Client: One glutamate stands out on this target, with several binder side chains gathered around it. What are we looking at?

Consultant: A death-on-curing family toxin from a type II toxin-antitoxin system in Thiotrichales, possibly just one domain, paired with an 86-residue minibinder. The structures and all effects on binding are a model's estimates, with nothing measured.

Client: Here is the target: MAYVLLSVEQIEYLHEEVLYDGELSGLAGDKSLASVLARVEHRLTYGLINDVYELAATYATVLAVGHVFNDGNKRTAFTTMNVCLVLNGIDPQFDVIEAADILIEIAQGKKNEQDLAVWLRNRTTNN

And here is the starting binder: MSLEEKLKEILAILREAIKKGPEISEEEKEEIVAVLREKIEKVEISEKERRFLRRRLKRVEKSRNPLLAMALYSTIQEIRGGNPFQ

Folding the sequences together gives this model.
């Protein structure tokens, strides 16, 4: 199955839209969004992403851990995950607090993208 | 038609616009804005948060880029959940 992917430019648009007043837009220091997103492409190439939930969780994980933006890294990760799901036909009707807790644990190294993918899969249409 | 059904319809419109380009039509935008406005007015949030979402909706009204509407939809869900990423 071919997935609808998100580009560097699209994720930059999402980043700008999630910032609150007073937050700093744009890339932190020498960071490269393209380099962070290359991790998603790499996992697709190696067969490590096998459904849309894994794809969305991978986007969220690389953005939350990668620290590419000055502000709004977790919010960009959350929004990118949601957009990825919708673009691929999944309506994300999950508890935001639970999703946020998993993303925070991922940023702390306590969970990984597979934990998030399992959680997403269990919170959408089929269950 | 329920608000949930309207939301599913506008998400389908946005998905197709993002996949295929070009930008959303003016008629599609009017429908998307109307549904998002209804959601913003019905969610149980503070008036400060509601004013913030109304300002973001005005950006959607002025743009042909469907990603702005998608970002707003996600932001509504985040704020409804207590804004956990602050």

How do they meet?

Consultant: That glutamate is the target's E17, in an acidic stretch facing the binder's helix 3. Helix 4 lies across the target's helices, helix 1 meets target V86 and L87, and the binder's tail rests near target F78 and A100.

Client: Take the binder mutation M70L, in helix 4.

Consultant: It is predicted to be helpful. Leucine packs against target V83 and V86 just as methionine does, so the contacts show no obvious gain. A less flexible hydrophobic side chain may suit this patch better. The mutant becomes the parent, the design that further mutations build on.

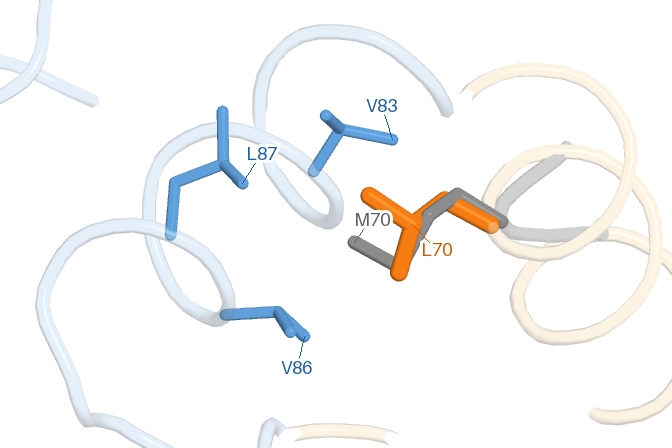
M70L beside target V83, V86 and L87, with the old side chain gray, the new one orange and target residues blue. Each close-up shows one of several predicted models, with close polar atoms joined by dashes; the description keeps to bonds found in a majority of the models.

Client: What about L11E, in helix 1?

Consultant: That is predicted to be very harmful. Glutamate still touches target V86, as leucine does, but brings a negative charge close to target D91. A charge beside both a hydrophobic residue and an acid is probably a poor fit. The parent keeps L11.

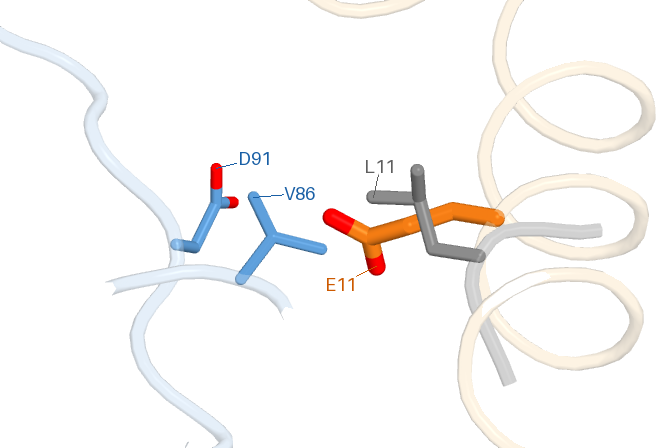
L11E with target V86 and D91.

Client: And L67A, in helix 4?

Consultant: The prediction is that it is harmful. Leucine nestles against target Q10, Y13 and L14, whereas alanine hardly reaches them. The position seems to need enough hydrophobic bulk to span that gap, so L67 stays.

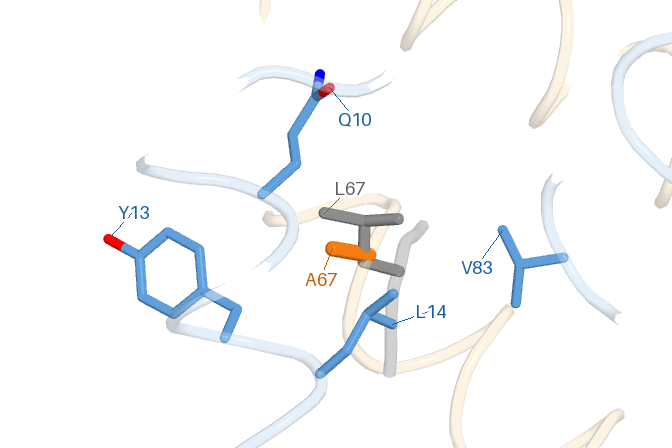
L67A with target Q10, Y13, L14 and V83.

Client: How does N83I fare, in the tail?

Consultant: It is predicted to be harmful. Asparagine's hydrogen bond to target Y20, which isoleucine's side chain cannot make, gives way to contact with target I97. The binder's neighboring P84 also loses target V96 and A100, suggesting a less well seated tail. N83 remains.

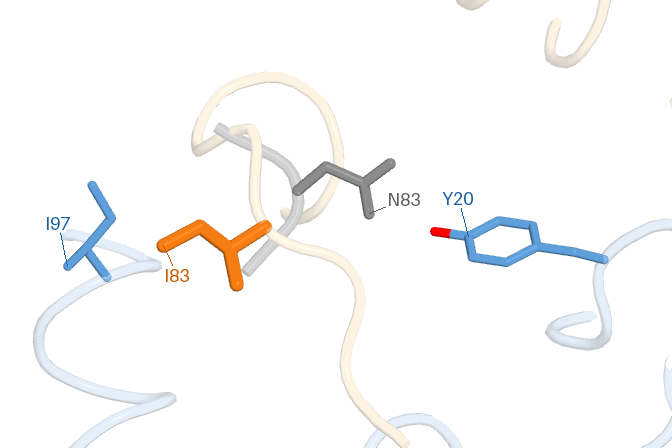
N83I with target Y20 and I97.

Client: Suppose R80Y, in helix 4, comes with P84Y.

Consultant: Together they are predicted to be harmful, and neither is kept. Position 80 has no lasting contact with either side chain. Proline at 84 fits against target V96, I97 and A100, while tyrosine retains only I97. That loss is a plausible cause, though the mutations are not separated.

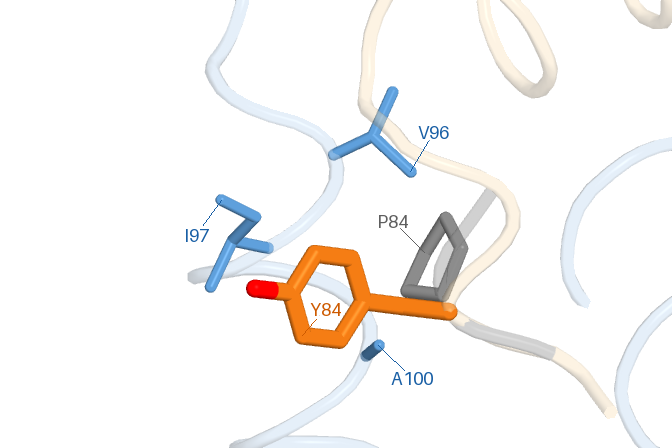
P84Y with target V96, I97 and A100.

Client: What does R55E do, in helix 3?

Consultant: This charge reversal is predicted to be harmless, with no clear gain either. In this parent the arginine only brushes target D21, and glutamate makes no consistent contact, so there appears to be little to lose. The parent is unchanged.

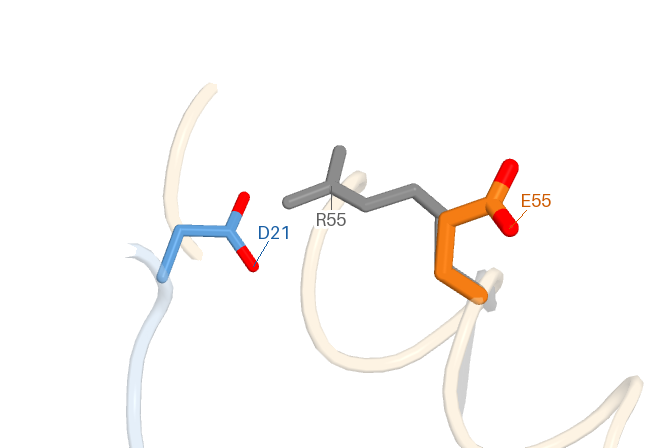
R55E with target D21.

Client: What about A69G with T75L, both in helix 4?

Consultant: The pair is predicted to be helpful. Position 69 stays clear of the target before and after. At 75, threonine has no regular partner, but leucine reaches target V18. Binder R59 also gains packing against target E17, although binder S74 loses its hydrogen bond to target T79. Added hydrophobic contact may explain the benefit, but neither mutation can claim it alone. Both join the parent.

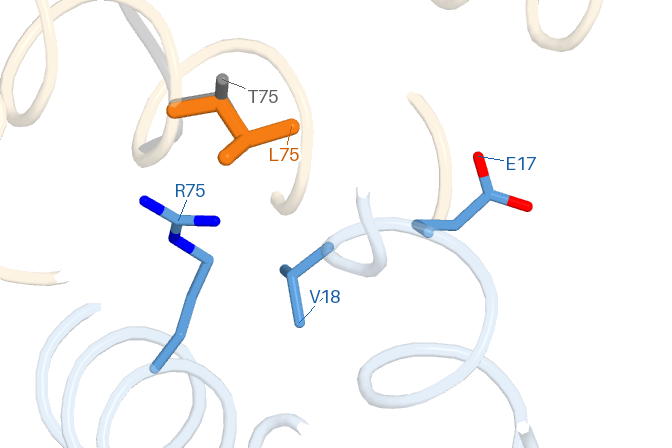
T75L with target E17, V18 and R75.

Client: And R59E, in helix 3?

Consultant: Here the reversal is predicted to be harmful. Arginine lies along target E17 and forms a salt bridge with it, while glutamate scarcely touches it. Unlike the mutation at 55, this removes an established ion pair, which probably explains the difference. R59 stays.

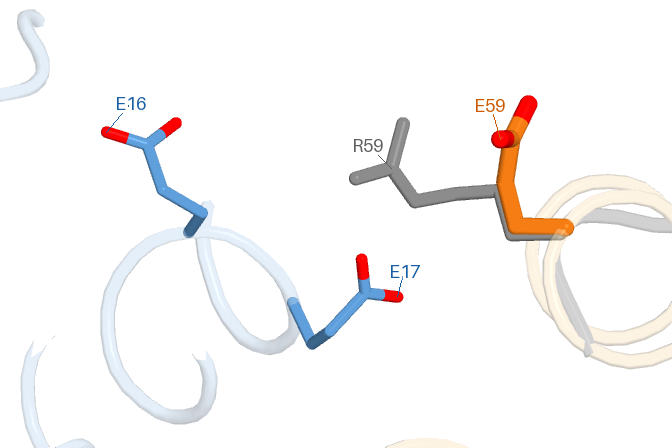
R59E with target E16 and E17.

Client: How about L68E and E78L, in helix 4?

Consultant: They are predicted to be harmful in combination. At 68, leucine rests on target E17. Glutamate adds a hydrogen bond to target Y13 but puts like charges together at E17. At 78, leucine preserves the packing against target R75 and F78 while giving up the salt bridge to R75. Either electrostatic change could be responsible, and both mutations are dropped.

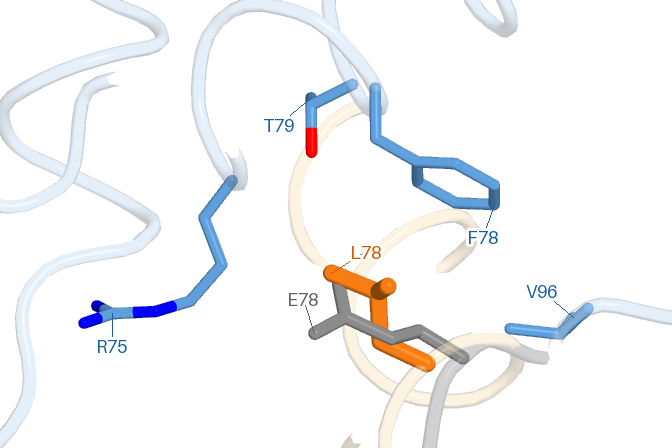
E78L with target R75, F78, T79 and V96.

Client: What comes of E49D, in helix 3?

Consultant: Shortening that acid is predicted to be helpful. Glutamate has no persistent contact, and aspartate only grazes target Y20, which explains little. Elsewhere, binder F52 gains target V18, binder Y73 gains target D91, and binder P84 gains target F78, so the effect may be indirect. D49 enters the parent.

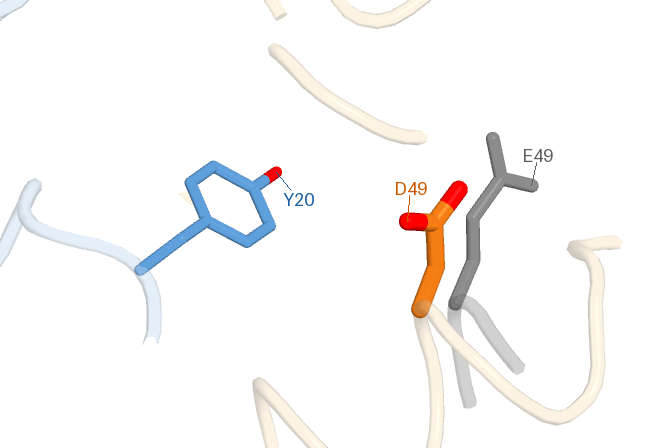
E49D with target Y20.

Client: Consider R56H in helix 3 with A71V in helix 4.

Consultant: This mutant is predicted to be harmful. Arginine forms a salt bridge with target E17 and hydrogen bonds to the backbone of E17 and L19. Histidine, shorter and mostly uncharged, keeps the packing and backbone bond at E17 but loses the other links. Valine at 71 adds target L14 to alanine's contact with E17, yet binder L67 loses L14. Weaker polar anchoring or crowding could be at work. The parent stands.

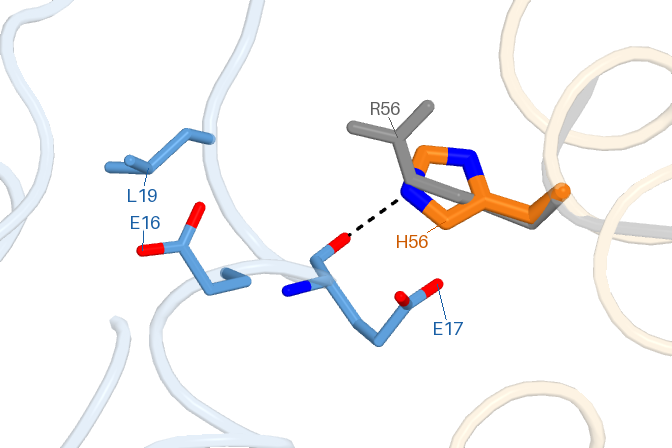
R56H with target E16, E17 and L19.

Client: What does L11E do in the current parent?

Consultant: Again it is predicted to be very harmful, and is discarded. Leucine now only skims target V86 and D91. Glutamate holds no contact, and the binder shifts position, with its R56 losing the backbone bond to target L19. Repulsion from D91 is not evident this time, so leucine may also support the binder's own fold.

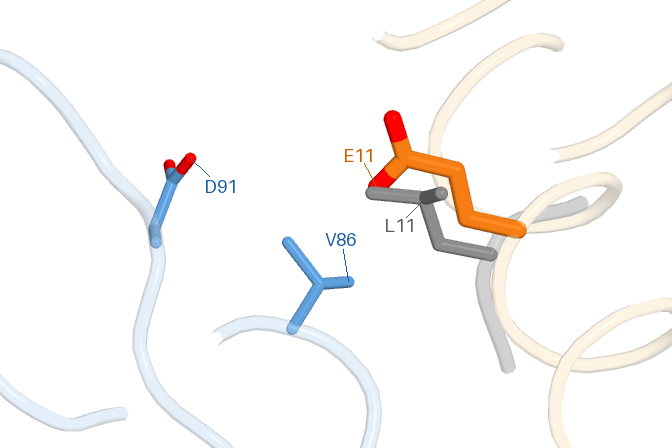
L11E with target V86 and D91.

Client: And L68W with L70Y, in helix 4?

Consultant: These two aromatics are predicted to be strongly harmful. Tryptophan gives up leucine's packing against target E17 and merely grazes Y13. Tyrosine keeps target V83 and L87 but loses V86. Binder R15, I18 and K19 lose contacts too, as though the extra bulk pushes helix 1 away. Which ring matters more is unclear, and both leucines stay.

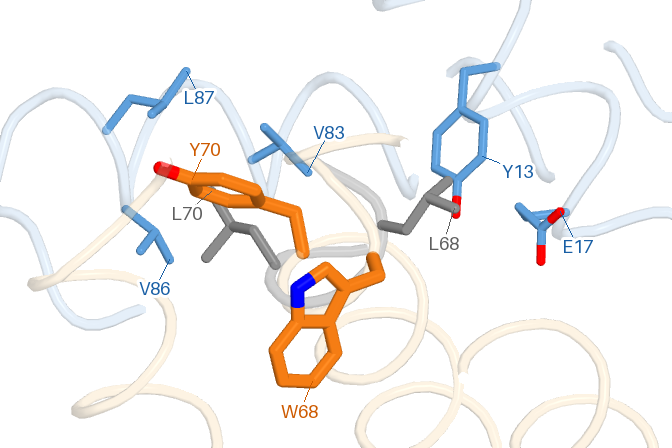
L70Y and L68W with target Y13, E17, V83, V86 and L87.

Client: What about L67M with E78D, in the same helix?

Consultant: However conservative they look, together they are predicted to be very harmful. The binder moves, and methionine touches target E9, Q10 and Y13, losing leucine's contact with L14. In this parent, binder E78 packs against target F78 and T79 and hydrogen bonds to T79 and N82, whereas aspartate only brushes target V18 and T79. Shape at 67 and reach at 78 may both count. Neither is adopted.

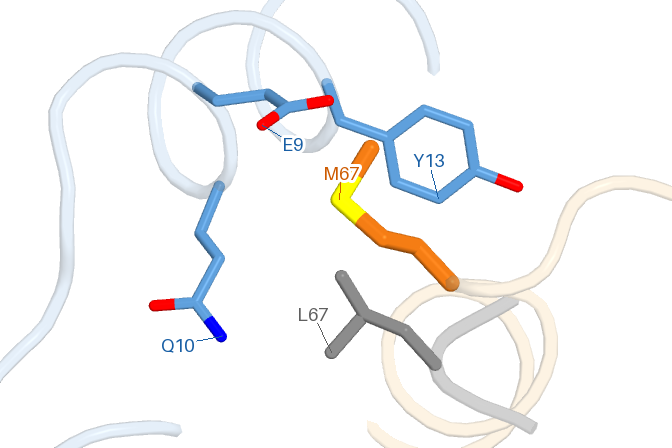
L67M with target E9, Q10 and Y13, the old binder overlaid on the new pose.

Client: Back in helix 3, what about R55F?

Consultant: It is predicted to be very harmful. Arginine now forms a salt bridge with target D21, while phenylalanine finds no stable partner. Since glutamate is tolerated here in an earlier parent, the lost charge may not be the whole story. An exposed hydrophobic ring may suit this polar edge badly. R55 is retained.

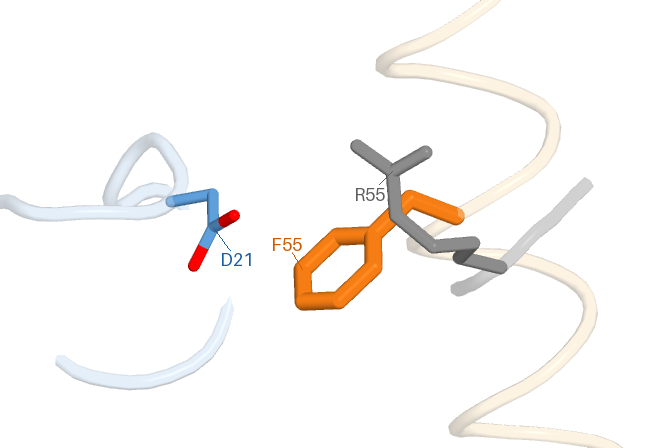
R55F with target D21.

Client: And F52L with R56E, also in helix 3?

Consultant: That combination is predicted to be severely harmful, and the model cannot place the binder reliably. In the parent, F52 covers target V18 and Y20, and R56 grips target E17 and the nearby backbone. Losing the ring and turning an acid toward E17 could each hurt, but the new contacts are unknown. Neither mutation is kept.

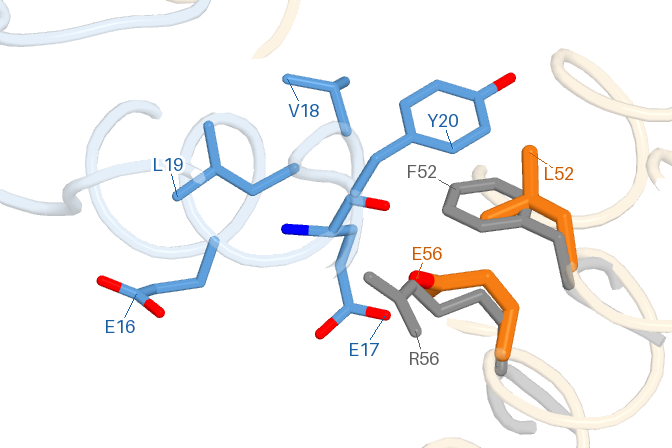
R56E and F52L with target E16, E17, V18, L19 and Y20, the mutant overlaid on the parent's pose.

Client: What about N65I, in the loop before helix 4?

Consultant: It is predicted to be highly harmful, so N65 stays. Asparagine only lightly touches target Y13, and isoleucine has no steady partner, which hardly accounts for so large an effect. Binder I18 and K19 lose target L87 and V4. Asparagine often caps the start of a helix, so the cause may lie within the binder.

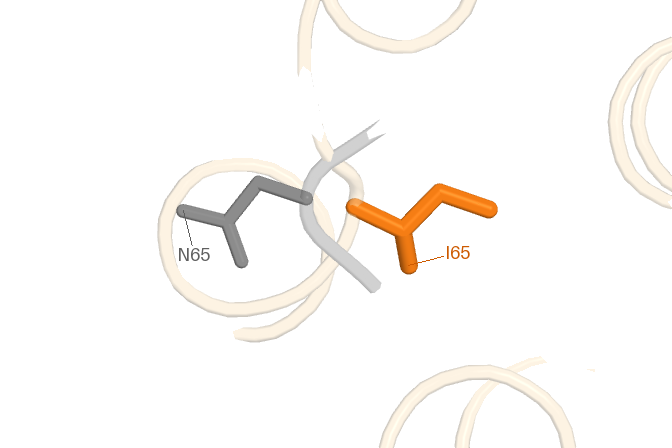
N65I with the old binder overlaid on the new pose and no target residue near enough to show.

Client: Which design comes out best overall?

Consultant: The one carrying E49D, A69G, M70L and T75L. It is predicted to be much better than the start, with a confidently modelled interface.

Its sequence is: MSLEEKLKEILAILREAIKKGPEISEEEKEEIVAVLREKIEKVEISEKDRRFLRRRLKRVEKSRNPLLGLALYSLIQEIRGGNPFQ

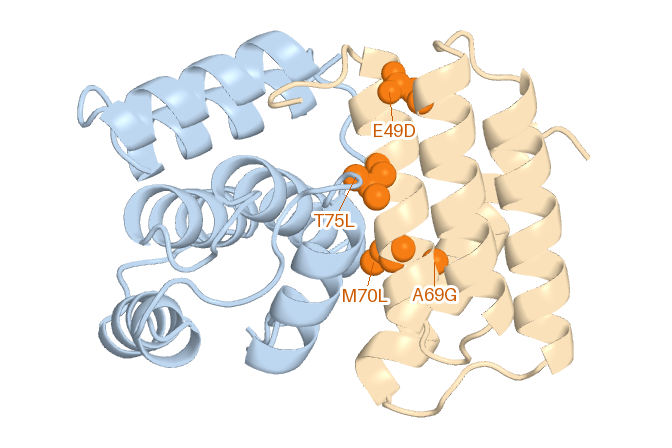
The final complex, with the target pale blue, the binder pale orange and side chains that differ from the start as orange spheres.

Client: So what does this target want from a binder?

Consultant: The predictions favor long, positive side chains at binder positions 56 and 59, facing target E17, with F52 against target V18 and Y20. Along helix 4 they favor leucines: 67 against target Q10, Y13 and L14, 70 against target V83, V86 and L87, and 68 and 75 beside target E17. Binder E78 supplies the reach to bond with target T79 and N82.

In the tail, they favor binder N83 for its bond to target Y20, and P84 against target V96, I97 and A100. Binder F85 sits among target F78, L103 and I104, though no mutant tests it. Away from the main contacts, they favor L11, D49, N65 and a polar residue at 55.

They disfavor acids at 11 or close to target E17, a tiny side chain at 67, paired aromatics at 68 and 70, and hydrophobic replacements at 55, 65 or 83.